# Mutating an antibody Fv against a Rap1a immunity protein domain

The target was a Rap1a immunity protein domain-containing protein from Comamonadaceae.

Target sequence (residues unprefixed): MRFAMKIICTAAIAACSVAHSADSAGKYYHGGGVGSVECPEFVNSISQAKTYGFGTPGYVNAMHGYTMFVSGFQSAYNMLTPNTCEIFPAVSSNQALSWVENYCRKNPLAKFATGVAALAMSLHSQRLQSCPR

Starting Fv (heavy chain H:, light chain L:, each numbered sequentially): VH: EVQLQESGPSLVKPSQTLSLTCSVTGDSVARNAWSWIRKFPGNKLEYMGYIDPKLIIYYHPSLKSRISITRDTSKNQYYLQLNSVTTEDTATYYCASIFSFVWGAGTTVTVSS VL: DIVLTQSPATLSVTPGDSVSLSCRASQSVEDLLHWYQQKSHESPRLLIKYATTLESGIPSRFSGSGSGTDFTLSINSVETEDFGMYFCQQRYQGPHTFGGGTKLEIK

All structures and binding effects here were computed, not measured, and may be mistaken.

## Step 1: H:P53V/L:R91D

H:P53, in CDR-H2, only grazed Y52, while L:R91, in CDR-L3, lay against T51 and hydrogen-bonded to its backbone. Predicted affinity decreased sharply. The variant could not be placed reliably on the target, so the cause was unclear, although losing proline's rigidity may have altered the heavy-chain loop.

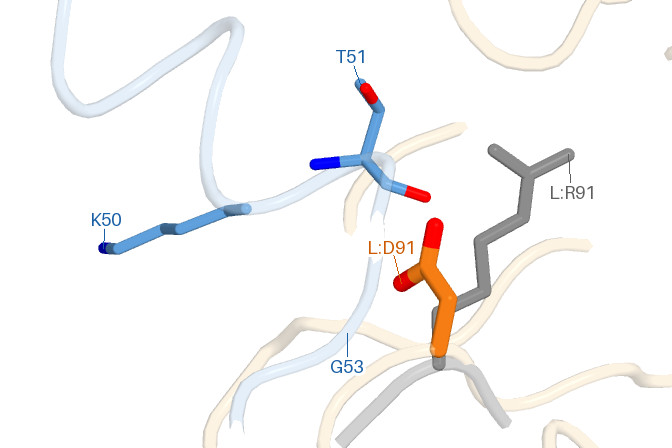
L:R91D overlaid on the earlier pose near K50, T51 and G53, with the old side chain gray, the new one orange and target residues blue. In every panel, a dashed line is a polar contact in that particular model; the text goes by what most predictions agree on, which may be fewer bonds.

## Step 2: H:Y58F/H:F99Y

This step removed one hydroxyl group and added another. H:Y58 had rested on T56 and P57, and H:F99, in CDR-H3, on Q48 and Y52. The pair was predicted to be very harmful. No dependable binding geometry emerged to explain why such conservative mutations cost so much.

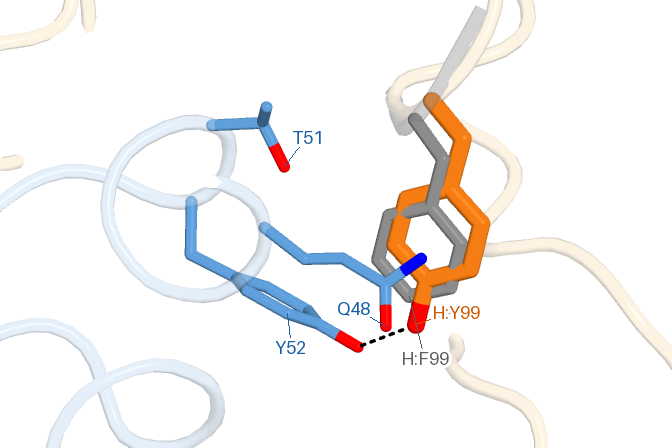
H:F99Y beside Q48, T51 and Y52.

## Step 3: H:Y50L/L:L32V/L:Y50P/L:H96Y

H:Y50 had covered Y52, T56 and G58, hydrogen-bonding to T56 and the G58 backbone. L:L32 had touched K50 and F54, while L:Y50 and L:H96 bonded to the backbones of S47 and Y52, respectively. Predicted affinity fell steeply, and the pose became uncertain. Leucine cannot reproduce tyrosine's side-chain hydrogen bonds, which made H:Y50L one plausible culprit among the four.

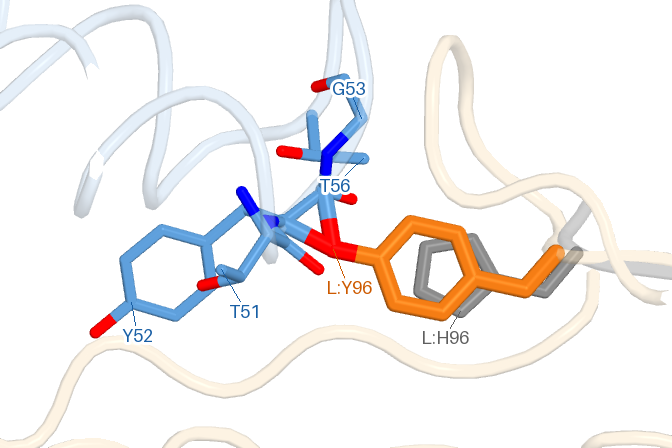
L:H96Y with T51, Y52, G53 and T56.

## Step 4: H:I56Y/H:I98S/L:Y50Q/L:H96M

H:I56 had leaned on P57 and N61, and H:I98 on T51; L:Y50 and L:H96 held their bonds to the target backbone. Together the mutations were predicted to be strongly harmful, leaving no credible pose. Serine offers less nonpolar surface than isoleucine, and methionine lacks histidine's hydrogen-bonding nitrogens, so both packing and polar contacts may have suffered.

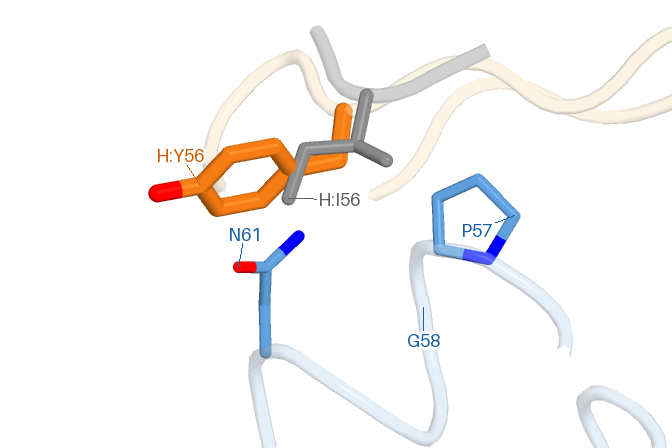
H:I56Y next to P57, G58 and N61.

## Step 5: H:F99T/L:Y50Q/L:R91Y/L:H96Y

The four original residues had all contacted one helical stretch: H:F99 at Q48 and Y52, L:Y50 at S47, L:R91 at T51 and L:H96 at Y52. A large decrease in predicted affinity followed. No trustworthy pose was available, but two new tyrosines in CDR-L3 might have crowded the end of that helix.

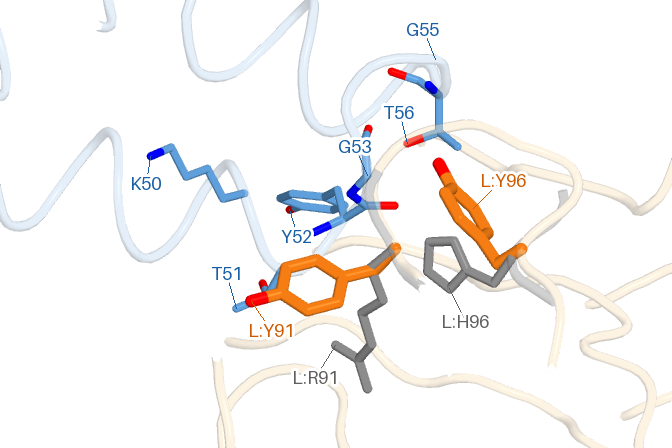
L:H96Y/L:R91Y superimposed on the earlier pose around K50, T51, Y52 and G53.

## Step 6: H:A33P/H:I57L/H:I98L/H:F99R

H:A33, in CDR-H1, had sat against Y52, and H:I57 had only brushed P57. H:I98 had contacted T51, and H:F99 both Q48 and Y52. Predicted affinity increased, and this variant replaced the starting Fv as the running best.

H:P33 kept the Y52 contact, H:L57 stayed peripheral, and H:L98 reached Y52 as well as T51. H:R99 hardly met Q48. Elsewhere, H:F101 lost its contact with T51, and the backbone bonds from L:Y50 and L:R91 disappeared. Closer nonpolar packing around Y52 may have outweighed those losses, though no single mutation could be credited.

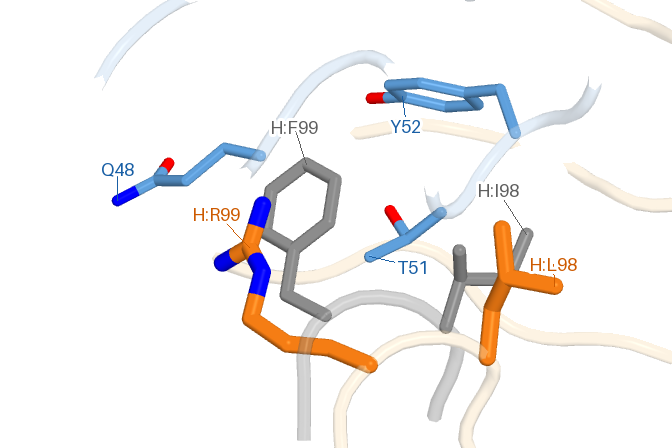
H:I98L/H:F99R against Q48, T51 and Y52.

## Step 7: H:Y50R/H:P53S

H:Y50 still spanned Y52, T56 and G58 with its ring and hydrogen bonds, whereas H:P53 scarcely reached Y52. These mutations were predicted to be severely harmful, and no convincing pose remained. Arginine can donate hydrogen bonds, but its flexible, charged side chain probably suited this uncharged patch poorly. Serine may also have loosened the loop.

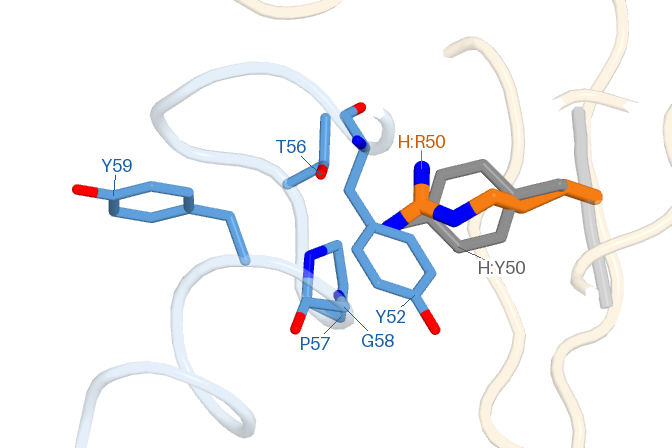
H:Y50R laid onto the earlier pose near Y52, T56 and G58.

## Step 8: H:P33L/H:Y50V/L:Y50D/L:Y92M

H:P33 and H:Y50 had both pressed on Y52, the latter also engaging T56 and G58. L:Y50 now only skimmed T51, while L:Y92 lay on F54 and shared a backbone hydrogen bond with it. Predicted affinity dropped far below that of the running best. The pose was unresolved, but removing aromatic rings from beside both Y52 and F54 was a likely contributor.

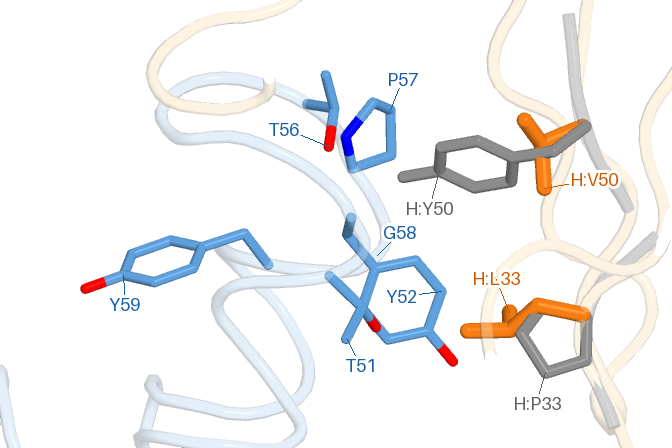
H:Y50V/H:P33L overlaid on the earlier pose by Y52, T56 and G58.

## Step 9: H:Y58F/L:Y92E

H:Y58 had covered T56 and P57, and L:Y92 had met the loop residue F54 through both ring and backbone. The combination was predicted to be harmful. H:F58 retained its contacts, and L:H96 gained packing on Y52. L:E92 kept the backbone bond, which needs no particular side chain, but no longer lay against F54. That loss suggested a preference for a ring there, although the missing H:Y58 hydroxyl could also have mattered.

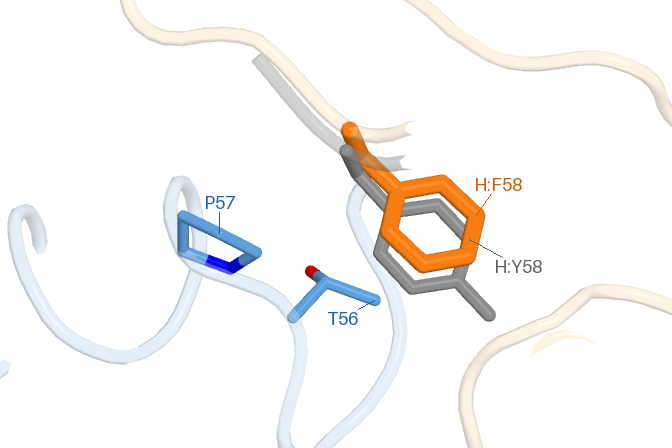
H:Y58F beside T56 and P57.

## Step 10: L:L32R/L:R91P

In the running best, L:L32 of CDR-L1 made only a glancing contact with F54, and L:R91 was similarly loose against K50, T51 and G53. The pair was predicted to be helpful and became the running best.

L:R32 packed against K50 despite their like charges, while L:P91 touched the target only lightly. Meanwhile, H:R99 settled onto Q48 and hydrogen-bonded to its backbone and to T51. Replacing the long L:R91 with a compact proline may have let the neighboring arginine settle, but the two mutations were not tested separately.

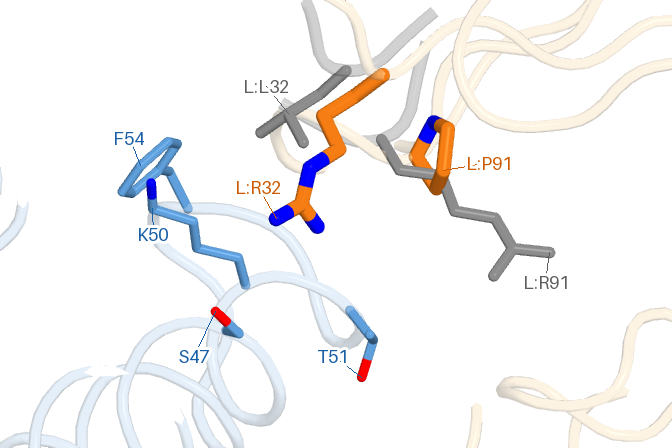
L:R91P/L:L32R near S47, K50, T51 and F54.

## Step 11: H:D52E/H:Y58W/L:E30Q/L:Y92N

H:D52 had touched and hydrogen-bonded to Y52, H:Y58 had rested on T56 and P57, and L:Y92 had held F54. L:E30 had no stable target contact. Predicted affinity decreased greatly, with no reliable pose. The longer glutamate may have misplaced the bond to Y52, tryptophan may have been too bulky, and asparagine offered F54 no ring.

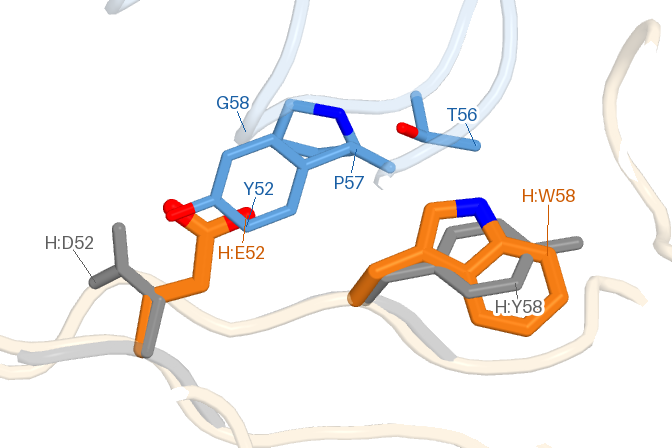
H:Y58W/H:D52E superimposed on the earlier pose with Y52, T56 and P57.

## Step 12: H:I56V/H:L57D

In CDR-H2, H:I56 had bridged P57 and N61, while H:L57 lay at the fringe of P57. The change was predicted to be highly harmful, and the complex could not be modelled with confidence. A shorter side chain and a new charge may together have weakened the nonpolar cover over P57.

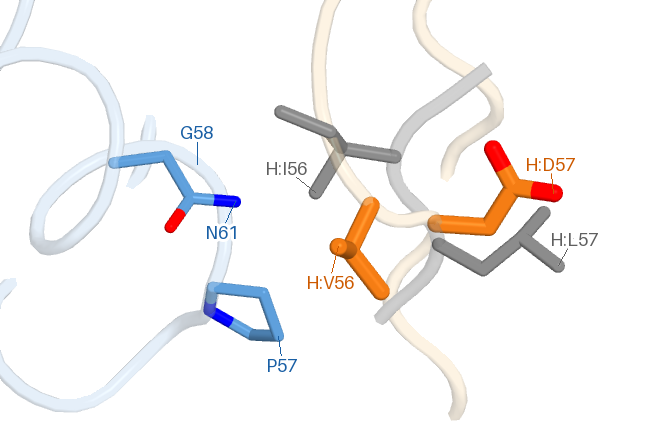
H:I56V/H:L57D beside P57, G58 and N61.

## Step 13: H:P33L/H:L98T/L:P91S/L:Q93Y

H:P33 had contacted Y52, and H:L98 both T51 and Y52. L:P91 had lightly touched K50 through G53, and L:Q93 had grazed G53 and F54. Predicted affinity declined substantially.

H:L33 still met Y52 and L:Y93 gained packing on F54, but H:T98 barely reached T51 and L:S91 remained marginal. H:R99 traded its bond to the Q48 backbone for one to Y52. Reduced packing at H:98 was a plausible cause, as was the loss of two loop-stiffening prolines.

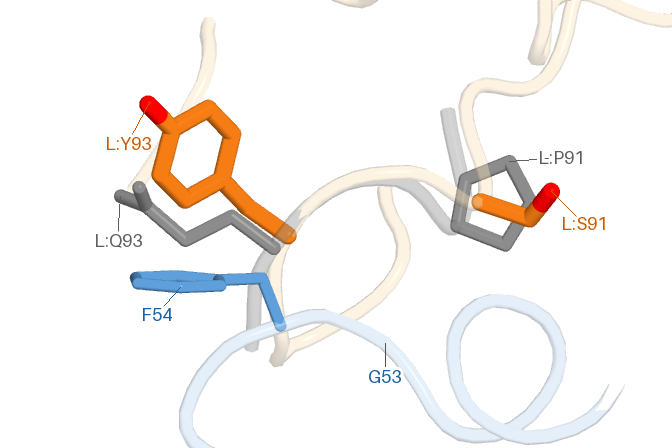
L:P91S/L:Q93Y near G53 and F54.

## Step 14: L:R32E/L:P91R

L:R32 had lain against the like-charged K50, and L:P91 had loosely bordered K50 through G53. Reversing the first residue's charge and restoring arginine at the second was predicted to be very harmful. L:E32 formed no salt bridge and hardly touched K50, while L:R91 made only faint contacts. H:R99 lost its Q48 backbone bond, and L:Y92 its packing on F54. The returning arginine may have disturbed these neighbors, although glutamate could have shared the blame.

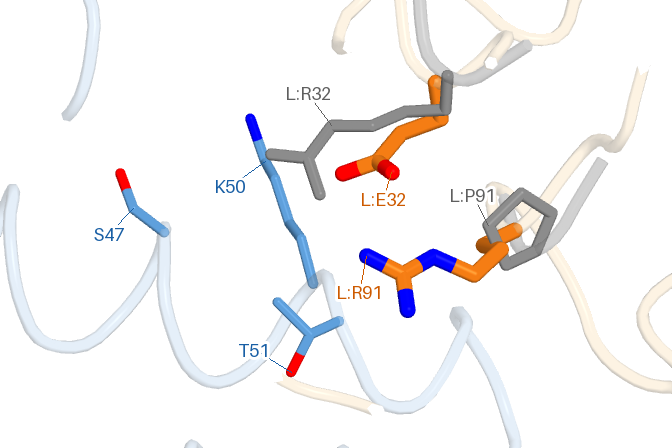
L:P91R/L:R32E with S47, K50 and T51.

## The final design

The best design overall came from step 10 and carried H:A33P/H:I57L/H:I98L/H:F99R/L:L32R/L:R91P. Its predicted affinity was far higher than the starting Fv's, and its interface was modelled with moderate confidence.

Final Fv: VH: EVQLQESGPSLVKPSQTLSLTCSVTGDSVARNPWSWIRKFPGNKLEYMGYIDPKLILYYHPSLKSRISITRDTSKNQYYLQLNSVTTEDTATYYCASLRSFVWGAGTTVTVSS VL: DIVLTQSPATLSVTPGDSVSLSCRASQSVEDRLHWYQQKSHESPRLLIKYATTLESGIPSRFSGSGSGTDFTLSINSVETEDFGMYFCQQPYQGPHTFGGGTKLEIK

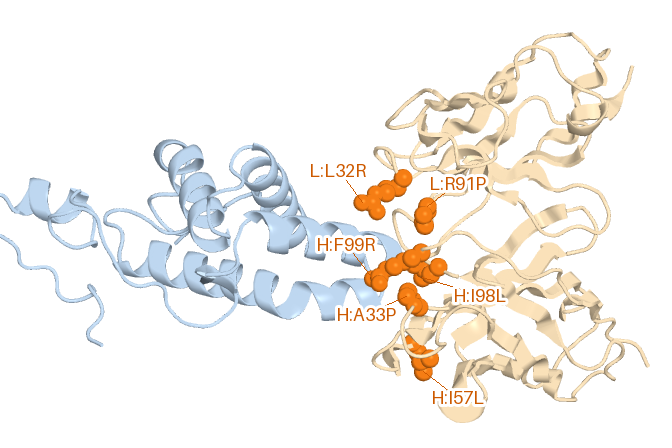
The whole final complex, with the target pale blue, the binder pale orange and side chains that differ from the start as orange spheres.

## What this target wants from a binder

The predictions favored enclosing Y52 with nonpolar side chains at H:P33 and H:L98, a short hydrogen-bonding acid at H:D52, and L:H96 bonded to its backbone. Tyrosine at H:Y50 supplied both a ring and hydrogen bonds across Y52, T56 and G58, while H:I56 and H:Y58 covered P57. F54 appeared to prefer an aromatic partner at L:Y92, supported by backbone bonds from that residue and L:G94. Along Q48 to T51, the favored arrangement combined long arginines at H:R99 and L:R32 with a compact L:P91.

The predictions argued against replacing H:Y50 or L:H96, shrinking H:I56 or H:L98, removing the ring from L:Y92, or assuming that an acid near K50 would form a salt bridge. Because every step combined mutations, these preferences remain inferences about individual positions.